Mutating a nanobody against an HTH-like domain protein

The target was an HTH-like domain-containing protein from Alteromonadales.

Target sequence: MEASELAQILKTMYFDSKDGEAVAMIHLFGIKYRDEIKSCDTSSANIAKLAGVSEKYGTEINKGCKLGKYVSIKSVV

Starting nanobody, numbered sequentially rather than by an antibody scheme: EVQLVESGGGLVQPGGSLRLSCAASGFTFRLYAMSWVRQAPGKGLEWIGRIDNGGSTSYNPSLQSLVTISRDNSKNTLYLQMNSLRAEDTATYYCARESLASYDLDYWGQGTTVTVSS

Modelled complex:
């Protein structure tokens, strides 16, 4: 998956999030797309920059990636 | 306004092949993983497989040798190729979109019916 596609996914998750959940969506992005982020030829900070969020949220993406080793996303339907 | 419309169903003889199409609109198709699911008459839903936005596929192990999922992002279209069809493959076939934030299927088409006559 290309860095621009990852950034568009993050952008959609972040800006379409419910009130107060924007950072949670950054963590979920890291959890769900952990393998794609790891195989991408760019940094999490650059993915955040391309998504139109603060570059500092690269740290939050990386926290999500680390959580992906320990958690599963539950089904809500 | 998210819409998924399946087509290509019909009557086919045992041993035959069929390709189903799913036309997507109302969302940025290339960003979403997509799935095919079927429901035989009087039975529950059976997941067939998924294709992610990068084209990587995973399949129900019991169907893996019979099916191939592909996508054409330039046409906003998802495909299901089925080979060596059997009477038990008679079902309504649905395409469905996977949520970006989960693995749940959040939008479904109305389905297309495949009948394999014995």
């Amino acid at each position: 998956m290309e860095a621009s596609e990852l950034a568009q996914i993050l952008k959609t998750m972040y800006f379409d999030s419910k009130d107060g959940e924007a950072v949670a969506m950054i963590h979920l992005f890291g959890i769900k797309y952990r393998d794609e982020i790891k195989s991408c030829d760019t940094s999490s900070a650059n993915i955040a920059k391309l998504a139109g969020v603060s570059e500092k949220y690269g740290t939050e993406i990386n926290k999500g990636c680390k959580l992906g080793k320990y958690v599963s996303i539950k089904s809500v339907v | 306004e998210v819409q998924l419309v399946e087509s290509g169903g019909g009557l086919v003889q045992p041993g035959g092949s069929l390709r189903l199409s799913c036309a997507a609109s109302g969302f940025t198709f290339r960003l979403y993983a997509m799935s095919w699911v079927r429901q035989a008459p009087g039975k529950g839903l059976e997941w067939i497989g998924r294709i992610d936005n990068g084209g990587s596929t995973s399949y129900n192990p019991s169907l893996q040798s019979l099916v191939t999922i592909s996508r054409d992002n330039s046409k906003n279209t998802l495909y299901l190729q089925m080979n060596s069809l059997r009477a038990e493959d008679t079902a309504t076939y649905y395409c469905a979109r996977e949520s970006l934030a989960s693995y749940d299927l959040d939008y479904w088409g109305q389905g297309t019916t495949v009948t394999v006559s014995s």

All structures and outcomes here were computed, and none was checked by experiment.

Round 1 introduced Ala101Trp/Asp104Tyr into the nanobody's CDR3. Ala101 had only grazed a target patch that includes Met13, Met25 and Leu28, while Asp104 hydrogen-bonded to the backbone of target Val76. Relative to the starting design, which served as the reference, the variant was predicted to bind worse. Trp101 lay against target Met13, Asp16 and Met25, and Tyr104 against target Val76. The added packing may not have repaid the loss of the hydrogen bond and of a contact between binder Leu100 and target Met13.

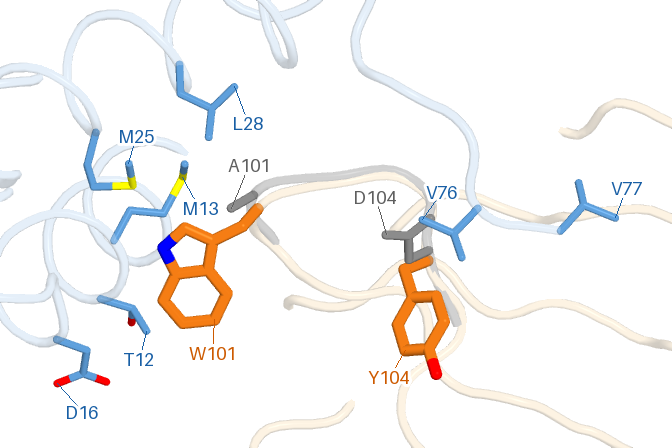
Ala101Trp/Asp104Tyr, with old side chains gray, new ones orange, and target residues including Met13, Met25 and Val76 blue. Each close-up shows one of several predicted models, with close polar atoms joined by dashes; the text goes by what most predictions agree on, which may be fewer bonds.

Round 2 made Tyr32Trp/Glu98Asp/Ser102Met. Binder Tyr32, in CDR1, brushed target Thr12; in CDR3, Glu98 formed a salt bridge and Ser102 a backbone hydrogen bond with target Lys32. The predicted verdict on binding was strongly unfavorable, and no reliable complex emerged. The shorter aspartate may have struggled to reach the lysine, although either bulky substitution could also have been responsible.

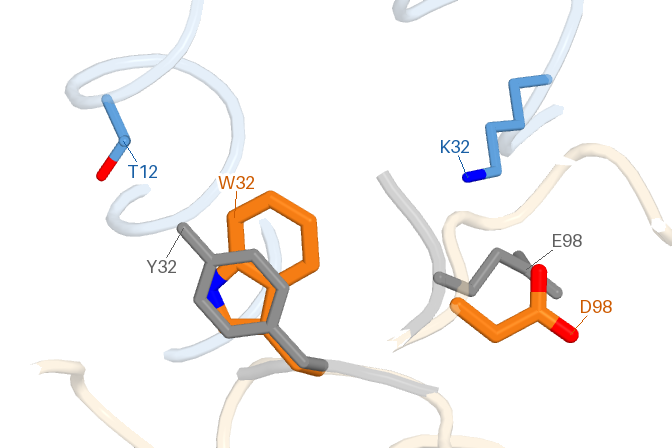
Tyr32Trp/Glu98Asp laid onto the reference pose, beside target Thr12 and Lys32.

Round 3 combined Asp52Ile/Leu100Asn. Asp52, in CDR2, sat near the like charge of target Glu36. Leu100, in CDR3, rested on target Ile9, Thr12 and Met13 and made backbone hydrogen bonds to target Lys32 and Tyr33. The pair was predicted to reduce affinity greatly, and the nanobody could not be placed with confidence. A polar amide on this largely hydrophobic helix face plausibly cost more than any relief of charge repulsion gained.

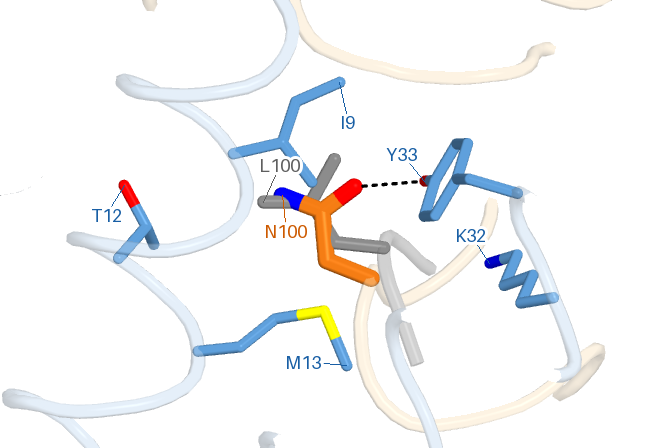
Leu100Asn with target Ile9, Thr12 and Met13.

Round 4 tried Leu100Trp/Ser102Phe/Asp104Ile, replacing residues that touched target Ile9, Lys32 and Val76, respectively. Against the reference, modelled binding was far weaker, with no dependable pose. All the new side chains were hydrophobic, but the large rings may have crowded a loop whose backbone had to approach the target closely.

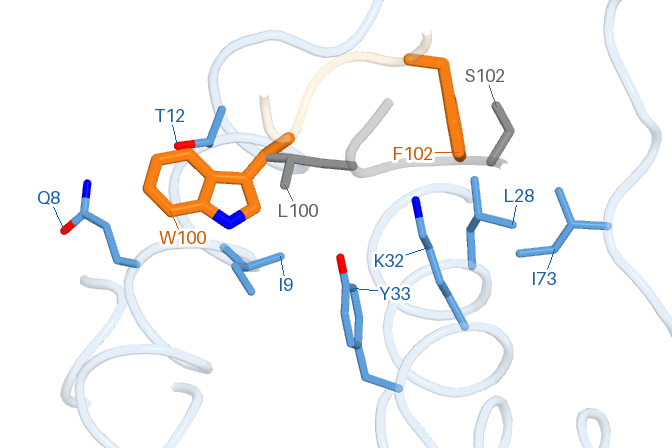
Leu100Trp/Ser102Phe near target Ile9, Lys32 and Tyr33.

Round 5 made Leu31Ile/Ala101Lys/Tyr103Trp. Leu31, in CDR1, lay against target Gln8 and Ile9, Ala101 scarcely reached the target, and Tyr103, in CDR3, leaned on target Lys32 and Ile73. The variant was predicted to bind better and became the reference. Ile31 kept the same partners, Trp103 retained target Lys32 but not Ile73, and Lys101 packed against target Met25 and Leu28. Lysine's long hydrocarbon stem may have filled space that alanine left empty, though its contribution was not isolated.

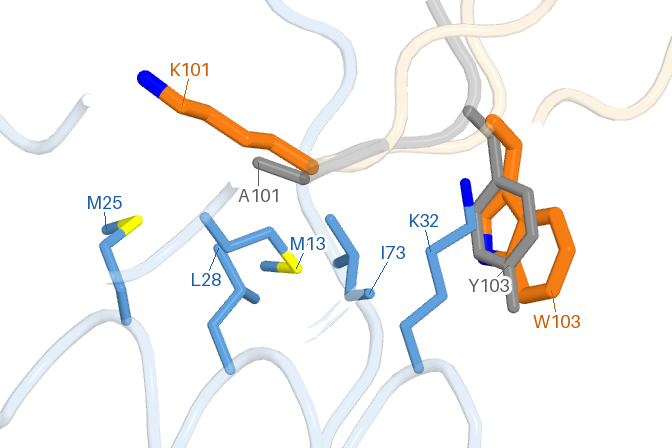
Ala101Lys/Tyr103Trp with target Met25, Leu28, Lys32 and Ile73.

Round 6 paired Asn53Ile/Asp104Tyr. Asn53, in CDR2, touched target Met1. In the new reference, Asp104 packed against and hydrogen-bonded to target Ser75, besides bonding to the target's Val76 backbone. The computed verdict was unfavorable. Ile53 still met target Met1, but Tyr104 only skimmed target Ser75, suggesting that the lost hydrogen bonds mattered.

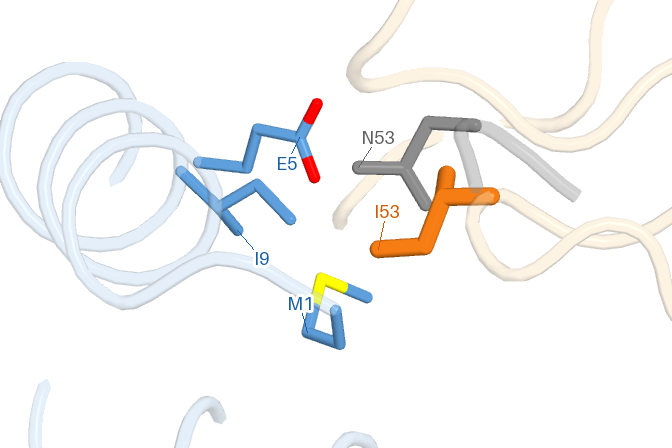
Asn53Ile beside target Met1, Glu5 and Ile9.

Round 7 introduced Ile31Leu/Ser58Lys/Leu100Pro. Ile31 and Leu100 shared target Ile9, whereas Ser58, in CDR2, had no lasting contact. Affinity was predicted to fall sharply, and no convincing complex formed. Proline was a likely culprit, since it restricts the backbone and lacks the amide hydrogen needed to donate a hydrogen bond.

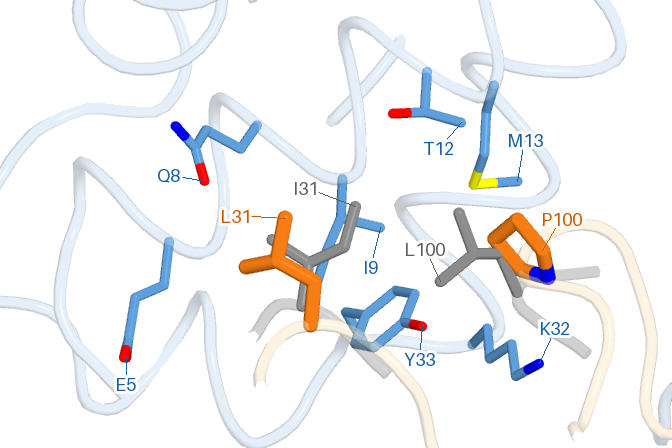
Leu100Pro/Ile31Leu with target Gln8, Ile9, Lys32 and Tyr33.

Round 8 tested Asn53Phe/Ser99Glu/Trp103Leu. Asn53 contacted target Met1, while target Lys32 had a backbone hydrogen bond with CDR3's Ser99 and packed against binder Trp103. Relative to the reference, the variant was expected to bind worse. Phe53 spread across target Glu2, Glu5, Leu6, Ile9 and Glu36, Glu99 kept the backbone bond, and binder Arg30 gained a salt bridge to target Glu5. However, Leu103 shifted to target Ser75, and binder Lys101 lost target Leu28. Disturbing CDR3 may have outweighed the gains elsewhere.

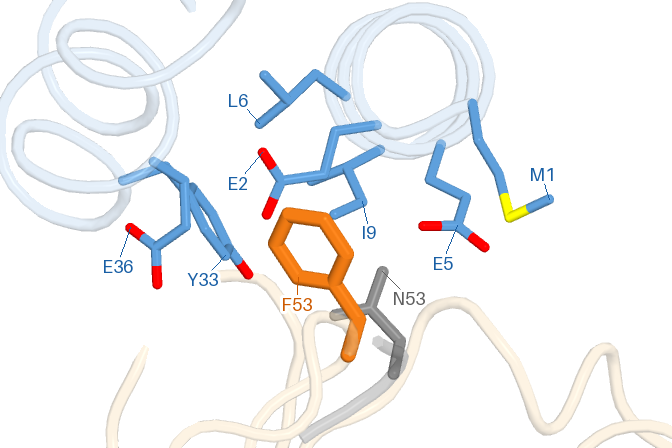
Asn53Phe among target Glu2, Glu5, Leu6, Ile9 and Glu36.

Round 9 made Ser102Gln/Asp104Leu, at positions hydrogen-bonded to target Lys32 and to target Ser75 and Val76, respectively. The binding prediction was very unfavorable, leaving the pose uncertain. Leucine cannot reproduce aspartate's side-chain hydrogen bonds, and glutamine may have been too large for the serine's place.

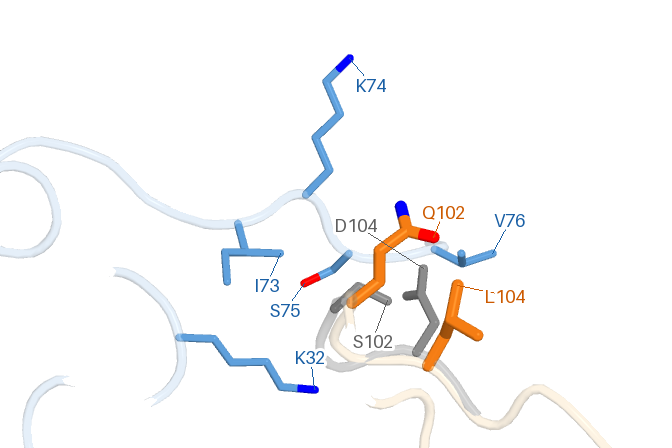
Ser102Gln/Asp104Leu near target Lys32, Ser75 and Val76.

Round 10 combined Arg30Ile/Lys101Arg/Asp104Phe. Arg30, in CDR1, lightly touched target Glu5 and Gln8, Lys101 covered target Met25 and Leu28, and Asp104 held target Ser75 and Val76. The mutations were predicted to lower affinity substantially. Ile30 grazed target Gln8, while Arg101 kept the lysine's packing and added a hydrogen bond to the backbone of target Asp16. Phe104 lay on target Val76 and Val77, again trading polar bonds for packing, which may explain the decline.

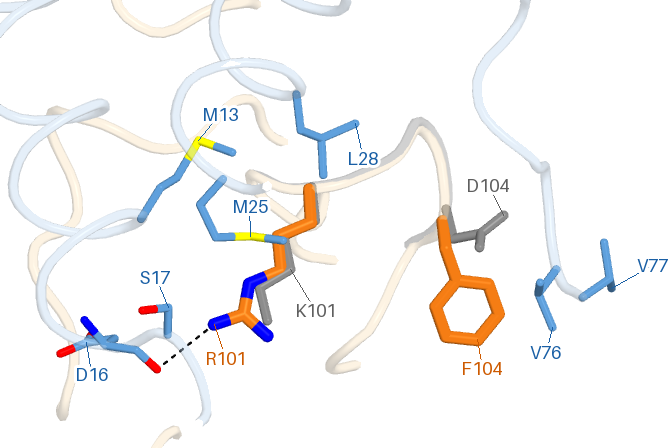
Lys101Arg/Asp104Phe with target Asp16, Met25, Val76 and Val77.

Round 11 tried Leu100Arg/Lys101Ala/Asp104Tyr, altering the residues that faced target Met13, Met25 and Ser75, respectively. Expected binding was much weaker than the reference's, and no trustworthy placement was found. A charge on a hydrophobic surface, reduced packing and missing hydrogen bonds could each have contributed.

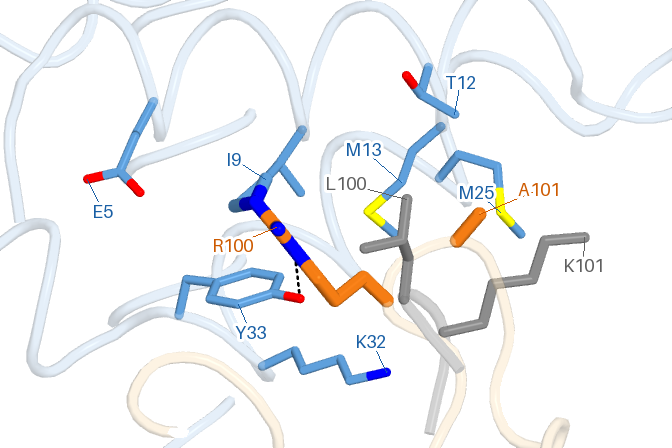
Leu100Arg/Lys101Ala beside target Ile9, Met13 and Met25.

Round 12 introduced Ser99Ile/Lys101Gly/Asp104Asn, where the old residues engaged target Lys32, the target's Met25 patch and its C-terminal tail, respectively. The variant was predicted to bind far worse, and its contacts could not be established. Glycine removes the side chain and adds flexibility, so the loop may have loosened; the effect of neutralizing the aspartate could not be separated.

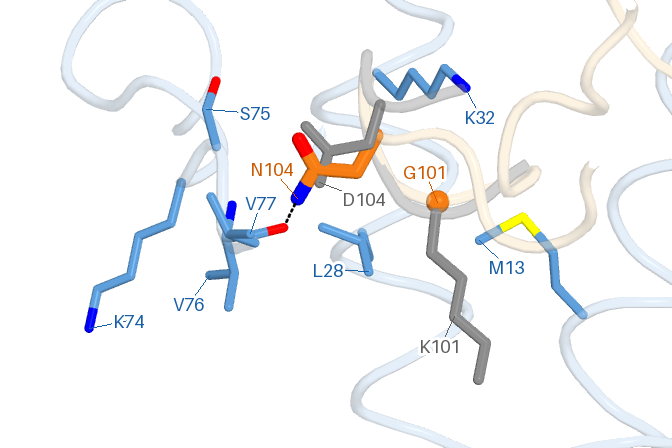
Asp104Asn/Lys101Gly with target Leu28, Ser75 and Val76.

Round 13 made Ile31Leu/Asp104Glu. Ile31 rested on target Gln8 and Ile9, and Asp104 bonded to the target's tail. The modelled verdict was unfavorable. Leu31 retained only target Gln8, and Glu104 touched target Val76 without the hydrogen bonds. Negative charge alone therefore seemed insufficient for those bonds, which may depend on aspartate's shorter reach.

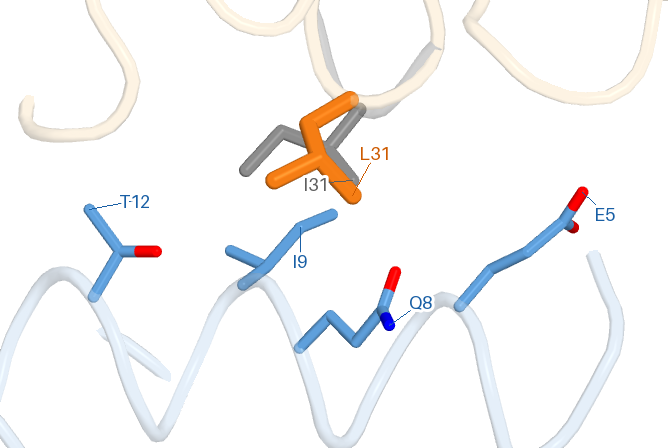
Ile31Leu next to target Gln8 and Ile9.

Round 14 tested Arg30Met/Ser102Arg/Trp103Tyr. Arg30 was peripheral, while Ser102 and Trp103 both engaged target Lys32. The set was predicted to reduce affinity markedly and gave no reliable pose. Because tyrosine had been accommodated at position 103 in the starting design, suspicion fell on Arg102, a large positive residue introduced beside the target's lysine.

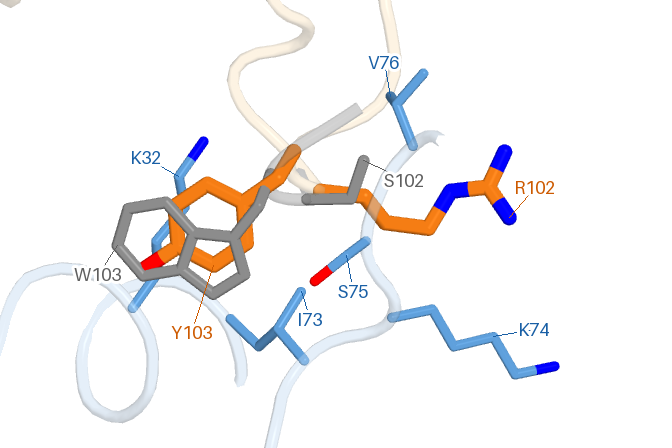
Ser102Arg/Trp103Tyr with target Lys32 and Ile73.

Round 15 paired Lys101Tyr/Trp103Gln. Lys101 lay on target Met25 and Leu28, and Trp103 on target Lys32. Compared with the reference, computed binding was far weaker. Tyr101 preserved the packing and added contact with target Met13, including a hydrogen bond to its backbone. Gln103 made a main-chain hydrogen bond with target Lys74 but left target Lys32. Losing the aromatic cover over that lysine may have cost more than the new bonds supplied.

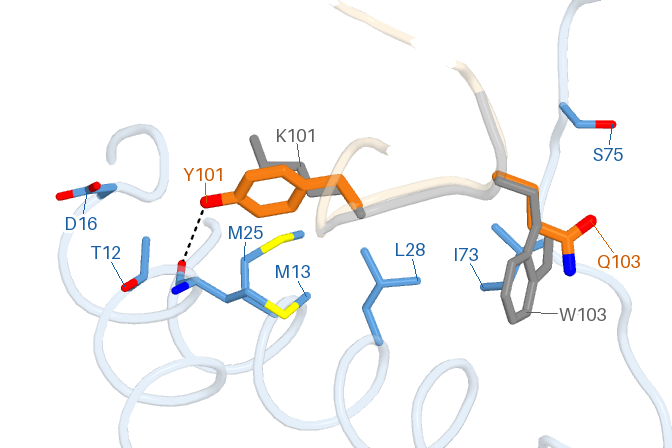
Lys101Tyr/Trp103Gln near target Met13, Met25, Leu28 and Ile73.

Round 16 made Leu100Gln/Lys101Trp/Ser102Met, across the stretch that contacted target Ile9, Met25 and Lys32. The variant was expected to bind much worse, with no clear binding arrangement. Polarity at position 100 and bulk at 102 echoed rounds 3 and 2, and either might have unseated the loop.

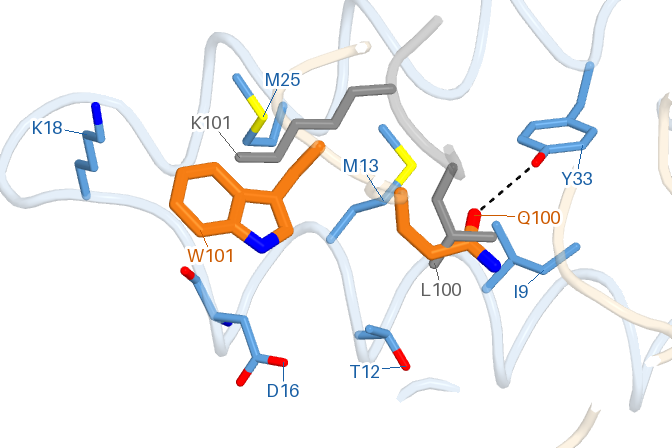
Lys101Trp/Leu100Gln with target Ile9, Met13 and Met25.

Round 17 tried Lys101Ala/Trp103Tyr/Asp104Ala, restoring the starting residues opposite target Met25 and Lys32 and trimming the partner of target Ser75. The predicted verdict was unfavorable. Ala101 again made only glancing contacts, Tyr103 lay on target Lys32 and Ile73, and Ala104 touched target Val76 without hydrogen bonding. Both the thinner packing and the missing carboxylate likely contributed.

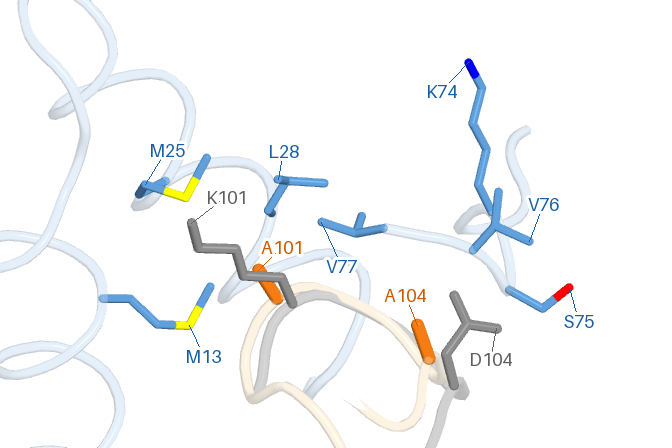
Lys101Ala/Asp104Ala beside target Met25, Leu28, Ser75 and Val76.

Round 18 combined Ile31Met/Lys101Gln/Trp103Ile, replacing residues that packed against target Ile9, Leu28 and Lys32, respectively. Affinity was predicted to drop steeply, and the complex was too uncertain to interpret. As in rounds 8 and 15, removing the aromatic ring at 103 was a possible cause.

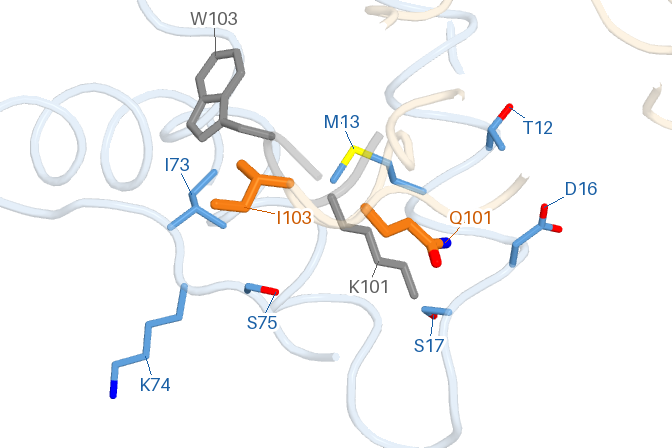
Lys101Gln/Trp103Ile with target Met13, Asp16, Ile73 and Ser75.

Round 19 introduced Asn53Pro/Leu100Val. Asn53 touched target Met1; Leu100 lay on target Ile9, Thr12 and Met13, with backbone bonds to target Lys32 and Tyr33. Modelled binding was stronger, and the variant became the reference. Pro53 still touched target Met1, while Val100 kept only target Ile9, Met13 and the bond to Tyr33. These contacts did not explain the gain. Proline and beta-branched valine may have steadied their loops, but neither was tested alone.

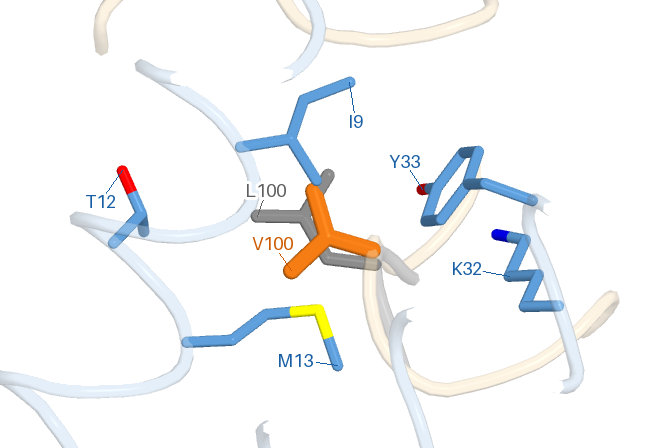
Leu100Val with target Ile9, Thr12, Met13 and Tyr33.

The best design thus carried Leu31Ile/Asn53Pro/Leu100Val/Ala101Lys/Tyr103Trp. It was predicted to bind far better than the starting nanobody, with moderate confidence in the modelled interface.

Final sequence: EVQLVESGGGLVQPGGSLRLSCAASGFTFRIYAMSWVRQAPGKGLEWIGRIDPGGSTSYNPSLQSLVTISRDNSKNTLYLQMNSLRAEDTATYYCARESVKSWDLDYWGQGTTVTVSS

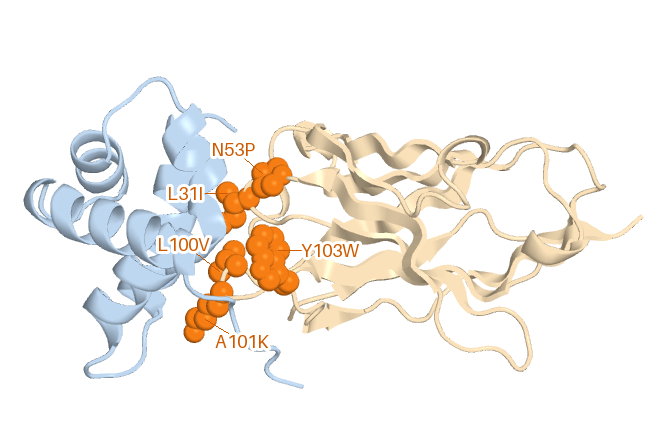
The final complex, with the target pale blue, the binder pale orange and side chains that differ from the start as orange spheres.

For this target, the predictions favored an interface carried by CDR3. Target Lys32 was held by a salt bridge from binder Glu98, backbone hydrogen bonds with Ser99 and Ser102, and an aromatic ring at 103. The preferred designs had an aliphatic valine or leucine at 100 against target Ile9 and Met13, lysine at 101 across target Met25 and Leu28, and aspartate at 104 bonding to target Ser75 and Val76. Outside CDR3, binder Ile31 met target Gln8 and Ile9, and binder Pro53 met target Met1.

The predictions disfavored designs with polar, charged, aromatic or proline residues at 100, larger residues at 102, nonaromatic residues at 103, or any tested replacement of Asp104. Because mutations always came in groups, these preferences remained inferences, but added contacts repeatedly failed to compensate for disturbing the existing CDR3 interactions.